# Shaping a minibinder for an ArnR1-like winged helix domain

How does a small helical protein cover an oily surface while also accommodating the charges around it? That is the problem posed by this site on an ArnR1-like winged helix-turn-helix domain-containing protein from a Nitrososphaerota archaeon, where phenylalanines and methionines lie beside aspartates and arginines.

The target sequence: MSINVSVNDPDWDAKVMSEFFIQMMHRLLGEGSERKCINAVRVFKALKFNAIEDKVRYSRLITEHLAAKGYLEPCQKEDEFQFTEQGLRYFRTMRPISWI

The starting binder, 93 residues in four helices: ESEEEKEIKELERLLEEFIKKARNLLSSGDLSEQERDLIRFMISYLKRSFEEAKRRKPGEDRKRFRRRVALLIEFADEFIKPGSIKEVERVLR

Structure prediction before any mutation:
Amino acid sequence: MSINVSVNDPDWDAKVMSEFFIQMMHRLLGEGSERKCINAVRVFKALKFNAIEDKVRYSRLITEHLAAKGYLEPCQKEDEFQFTEQGLRYFRTMRPISWI
Amino acid sequence: ESEEEKEIKELERLLEEFIKKARNLLSSGDLSEQERDLIRFMISYLKRSFEEAKRRKPGEDRKRFRRRVALLIEFADEFIKPGSIKEVERVLR
Repeated sequence: MSINVSVNDPDWDAKVMSEFFIQMMHRLLGEGSERKCINAVRVFKALKFNAIEDKVRYSRLITEHLAAKGYLEPCQKEDEFQFTEQGLRYFRTMRPISWI
Repeated sequence: ESEEEKEIKELERLLEEFIKKARNLLSSGDLSEQERDLIRFMISYLKRSFEEAKRRKPGEDRKRFRRRVALLIEFADEFIKPGSIKEVERVLR
């Protein structure tokens, strides 16, 4: 049961999801894969994430938002992005919190 | 009990359910170091997001912050379903 169905703001939702999403991708890719191109559209399609009706549009809002911040840059293929040096520095400082 | 209090309790329940599932995965022997790091990150990020939603003062858009937490939990739940992390890894290759 969804608890929060009031306002749907795709730009704010994409901003909220963008750092969570890309940090998960960074950690999942690991050390040797940080320079690989990421296709967020394919990732969202591979997941059964039903909260978002238009996964293609949503994925593009996320990657465009991160690119506008200078954290991602386009690769050659459509919808593929890679980390910029600024992005790598930013996301490498976001380590998991130990059990406190 | 107000509607806001009901929503916070529901968020707390959803978060506790996620953490239980995530901790069960961490106690198994089948995850790589990257996969374990991902799960620990999801737990800590969601806990922080939930605490932020609880701490919003009057005059802030507290409903939008609660929506943020609900959305993040739902997305994280998709990652910890059986096979989901491996499928994402395949797509990222």

All structures and binding effects here come from evaluating computer-modelled interfaces, with nothing measured. Each step mutates the binder and is compared with the baseline, the best design so far.

## Q34Y, F41Y and R66L

What do two tyrosines on helix 2 and a leucine on helix 3 do? They are predicted to impair binding. Tyr41 retains the phenylalanine's contacts with target Phe20, Gln23, Met24 and Arg27 and adds Met94. Tyr34 settles against target Gly30, while position 66 stays off the interface. These contacts leave the setback unexplained.

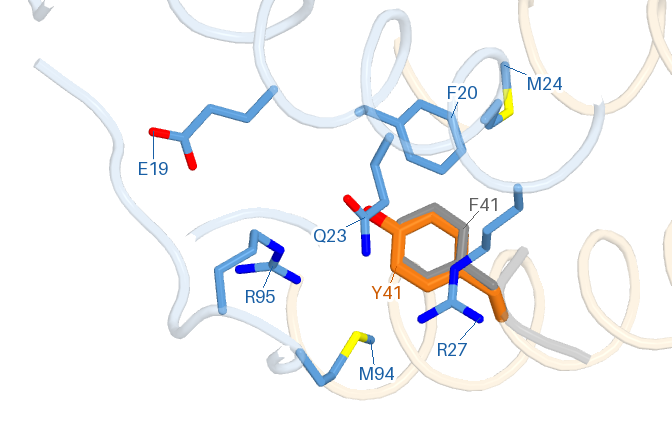
F41Y near target Phe20, Met24 and Arg27, with the old side chain gray, the new one orange and target residues blue. Only one of the repeated predictions is pictured each time, with dashes for its possible hydrogen bonds; some don't hold up in repeat predictions, and the text doesn't count them.

## E10Y, K63R and E74Q

Do these changes on helices 1 and 3 matter? Predicted binding is essentially unchanged. Tyr10 reaches target Met1 as well as Ile3, Gln74 keeps target Phe49 but lets go of Ala51, and position 63 has no lasting partner. The baseline stays.

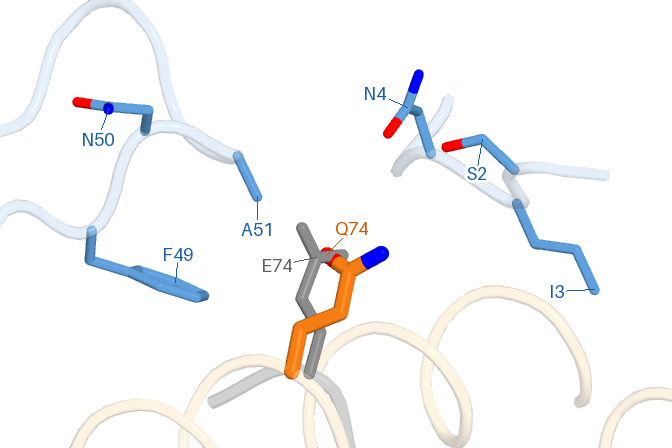
E74Q beside target Phe49 and Ala51.

## R68T and F75H

How does helix 3 fare with threonine and histidine? The calculation strongly disfavors them. Phe75 sits among target Met17, Phe20, Phe21, Met24, Phe44, Leu47 and Phe49, whereas the more polar His75 meets only Phe49 and Ala51. Since Thr68 preserves contact with target Trp12 and Val16, the vacated pocket is the likelier cause.

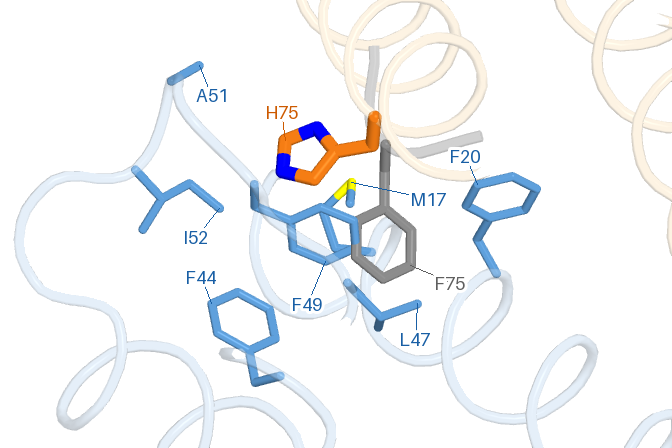
F75H with target Met17, Phe20, Phe44 and Phe49.

## R23F, E74R and F75V

What about valine at 75, with mutations next door and on helix 1? This set is predicted to diminish binding sharply. Valine is hydrophobic but short, reaching only Met17, Phe20 and Phe49 in the target pocket, so size probably matters too. Binder Arg74 loses target Ala51, and Phe23 finds no partner.

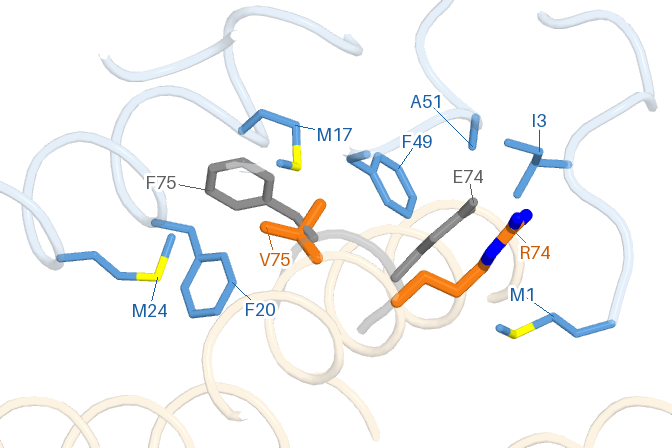
F75V and E74R near target Met17, Phe20 and Phe49.

## Q34H, K47Q and L72F

How does a ring at 72 on helix 3 combine with two polar swaps on helix 2? The trio is disfavored by the calculation. Phe72 adds target Val16 to the leucine's Met17 and Phe20. His34 rests on target Gly30, and position 47 gives up a faint contact with Trp99. No clear culprit emerges.

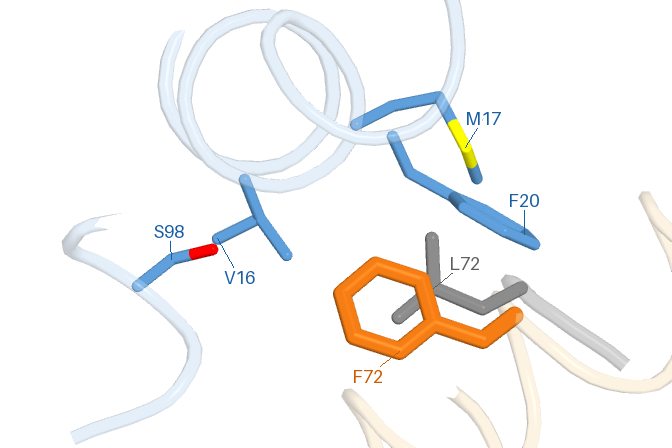
L72F beside target Val16, Met17 and Phe20.

## R40H, F41Y and E89Q

What happens when Tyr41 has different companions on helices 2 and 4? Binding is predicted to be badly impaired. The mutated positions keep their partners, with 40 still having none and 89 still on target Leu28. Elsewhere, binder Leu46 leaves target Phe20 and binder Val88 leaves Val43, hinting at a subtle shift in fit.

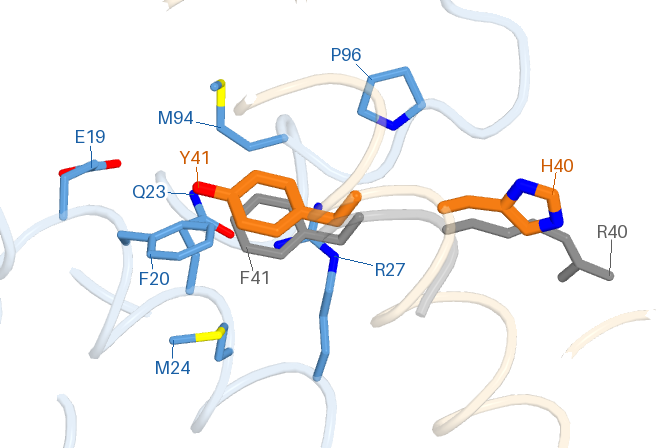
F41Y and R40H near target Phe20, Gln23 and Arg27.

## F41S and L72S

Can serines stand in on helices 2 and 3? The pair is predicted to diminish binding severely. Ser41 holds only target Arg27, and Ser72 merely grazes Met17, Phe20 and Ile97. Both original side chains cover target Phe20, and small polar replacements presumably leave it poorly buried.

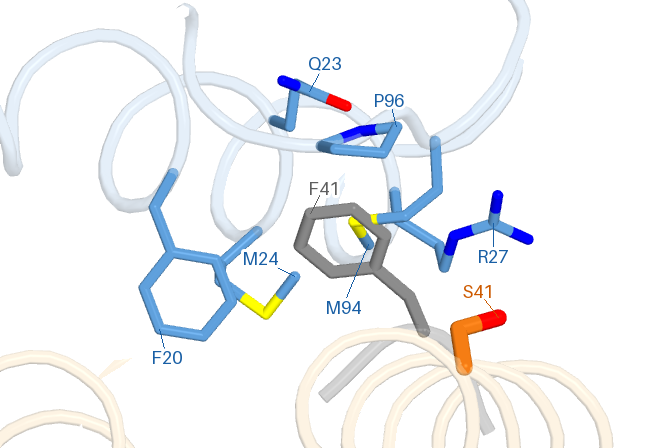
F41S with target Phe20, Met24 and Arg27.

## F75W and E87I

What comes of tryptophan in the pocket and isoleucine on helix 4? The calculation heavily disfavors them. Trp75 trades target Leu47 for Ile52, while position 87 still only brushes Ala46. Binder Phe41, Leu46 and Val88 all lose contacts, suggesting that the larger ring wedges the surfaces apart.

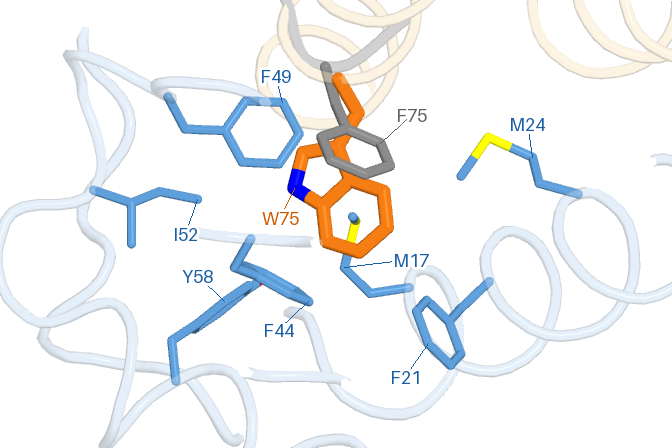
F75W among target Phe21, Phe44, Phe49 and Ile52.

## I43L and Y45L

How do two leucines on helix 2 perform? They are predicted to impair binding greatly. Leu43 drops the isoleucine's contact with target Trp99, though Leu45 keeps Phe20 and adds Ile100. Binder Phe41 and Met42 come off target Met24, so the helix may be seated less well.

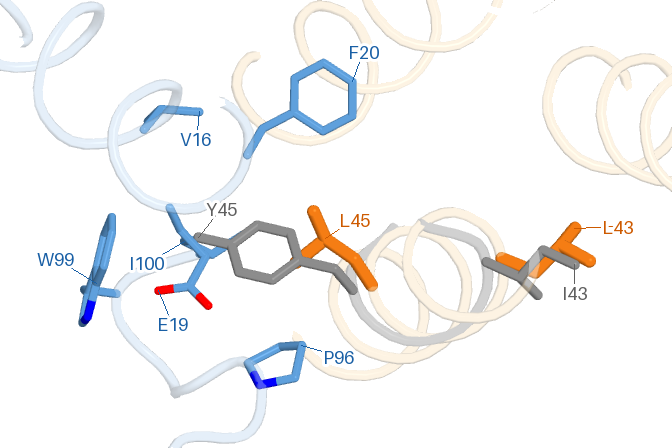
Y45L and I43L near target Phe20, Trp99 and Ile100.

## R62K and R64L

What follows from replacing two arginines on helix 3? The change is predicted to improve binding, and both mutations enter the baseline. Arg64's salt bridge to target Asp9 and its contact with Trp12 disappear, and neither new residue steadily touches the target. Binder Tyr45 gains target Met94, while binder Asp37 loses its bridge to Arg27. The contacts offer little explanation, though exposed salt bridges often contribute little because water competes for the charges.

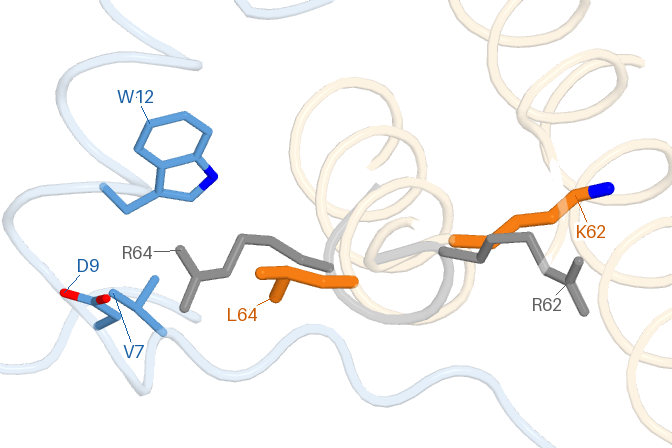
R64L and R62K near target Asp9 and Trp12.

## L38V, L72K and V91A

What if helix 3 gains a lysine while helices 2 and 4 get shorter side chains? The combination is predicted to diminish binding. Val38 adds target Arg27 to Met24 and Leu28, and Ala91 keeps Arg42 and Val43. Lys72 still lies on target Met17 and Phe20, but a charge beside these oily groups is plausibly costly.

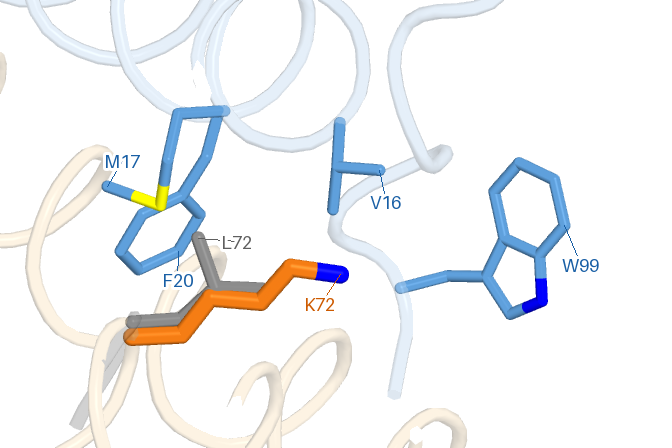
L72K beside target Met17 and Phe20.

## E4L and F79M

How do leucine on helix 1 and methionine on helix 3 fare? A steep decline in binding is predicted. Position 4 stays away from the target. Met79 keeps target Met24 and Leu47 but misses Met25, and binder Phe41 and Met42 lose Met24. A flexible chain may support this cluster less well than a ring.

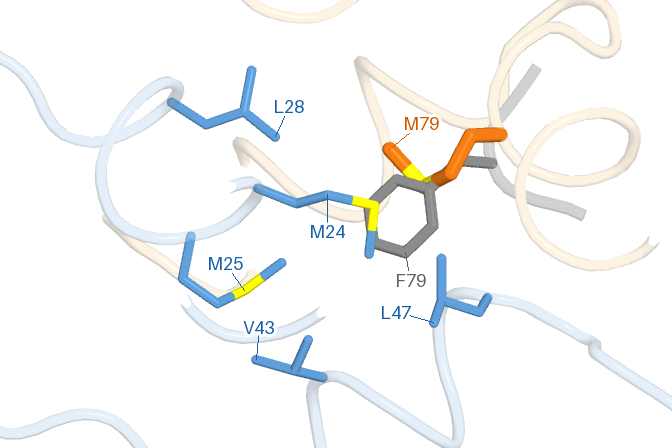
F79M near target Met24, Met25 and Leu47.

## L72K, E74A and V91A

What does Lys72 do alongside alanines on helices 3 and 4? The calculation disfavors this set. Ala74 retains target Phe49, and Ala91 adds a backbone hydrogen bond with target Arg42. Lys72 again brings charge to target Met17 and Phe20, now also touching Val16.

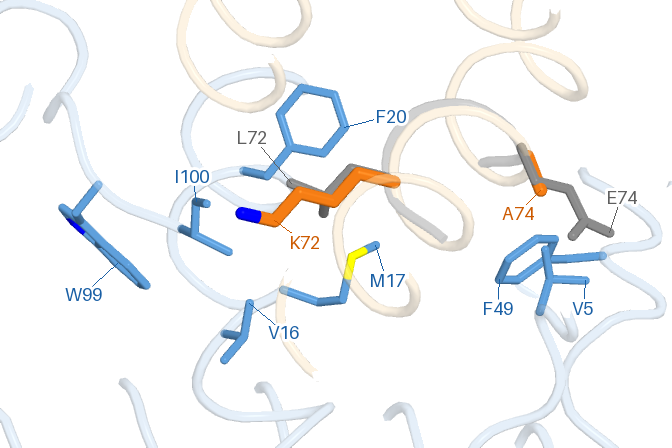
L72K and E74A with target Val16, Phe20 and Phe49.

## E78A and V91A

What do alanines at 78 on helix 3 and 91 on helix 4 change? Predicted binding holds about level, so the baseline stands. Ala78 maintains contact with target Phe49, and Ala91 with Arg42 and Val43. This tolerance points toward L72K as the liability in the earlier V91A combinations.

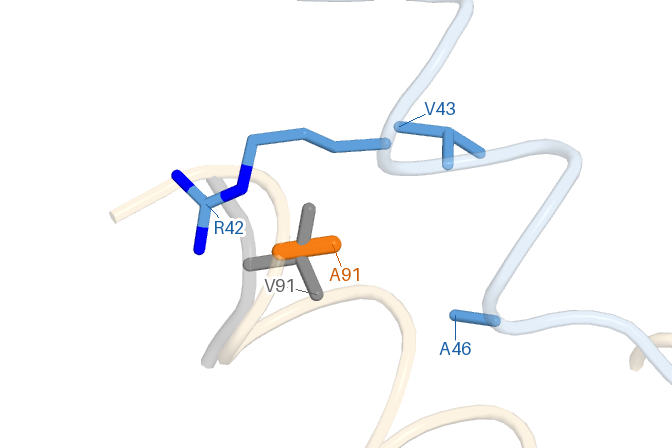
V91A beside target Arg42, Val43 and Ala46.

## R68Y, L72Y and F75E

Can two tyrosines and a glutamate serve on helix 3? They are predicted to impair binding drastically. Tyr68 hydrogen-bonds to target Asp13 in place of a salt bridge, Tyr72 to the backbone of Val16, and Glu75 to the backbone of Phe49 and Asn50. But Glu75 abandons most of the hydrophobic pocket, a loss these bonds apparently cannot repay.

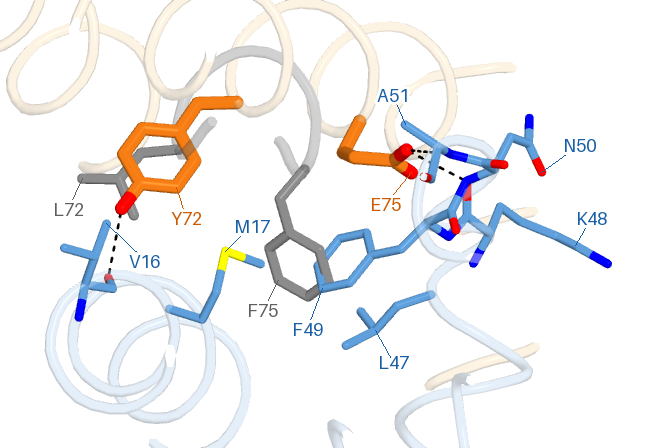
F75E and L72Y near target Val16, Phe49 and Asn50.

## L38V, R68S and E78A

What do three smaller side chains on helices 2 and 3 bring? They are predicted to boost binding, and all join the baseline. Ser68 gives up the arginine's salt bridge to target Asp13 but hydrogen-bonds to Trp12, staying against Val16 and Trp99. Val38 adds target Arg27, and Ala78 keeps Phe49. Binder Tyr45 gains hydrogen bonds to target Glu19 and Trp99. Less bulk may allow closer seating, but no mutation can be credited alone.

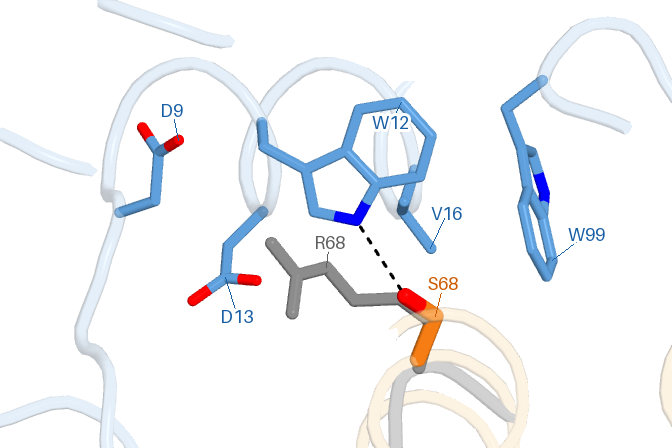
R68S with target Trp12, Asp13, Val16 and Trp99.

## F41Q and F79W

How about glutamine on helix 2 and tryptophan on helix 3? Both together are disfavored by the calculation. Gln41 loses target Phe20 and Gln23, while Trp79 keeps Met24 and exchanges Leu28 for Phe21 and Leu47. Binder Tyr45's hydrogen bonds to target Glu19 and Trp99 also vanish. Either mutation could be responsible.

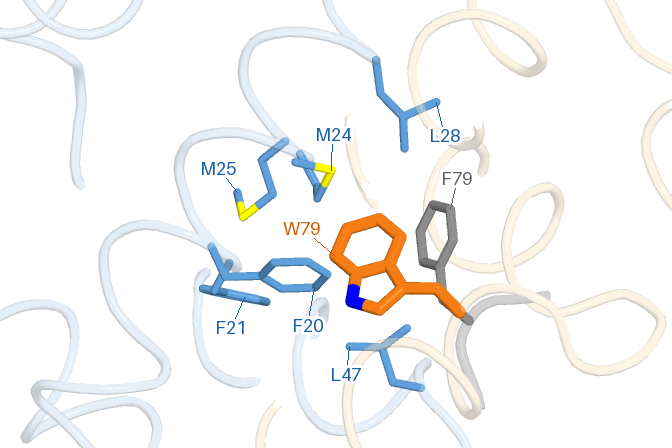
F79W among target Phe21, Met24, Leu28 and Leu47.

## The resulting design

The best design carries L38V, R62K, R64L, R68S and E78A. It is predicted to bind better than the starting binder, and its interface is modelled with confidence.

Its sequence: ESEEEKEIKELERLLEEFIKKARNLLSSGDLSEQERDVIRFMISYLKRSFEEAKRRKPGEDKKLFRRSVALLIEFADAFIKPGSIKEVERVLR

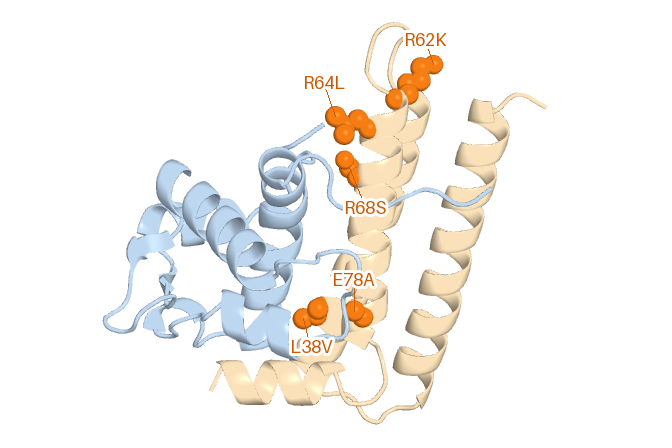
The whole complex, with the target pale blue, the binder pale orange and side chains that differ from the start as orange spheres.

## What this target wants

The predictions favor a closely fitted hydrophobic core, though every step changes several residues, so single-position lessons are inferences. Binder Phe75 fills the pocket lined by target Met17, Phe21, Phe44 and Phe49, and every smaller, larger or more polar replacement tried belongs to a strongly disfavored design. Phenylalanine is also preferred at binder positions 41 and 79, around target Met24, and leucine at 72, over Met17 and Phe20. On helix 4, Val88 and Leu92 cover target Met25 and Val43.

Around that core, the calculation favors keeping binder Tyr45, which both packs and hydrogen-bonds, and accepts small residues at 38, 68, 78 and 91. Salt bridges from binder positions 64 and 68 appear dispensable. What the predictions discourage is putting charge or polarity into the core, hollowing it out or overfilling it, even when new hydrogen bonds come in exchange.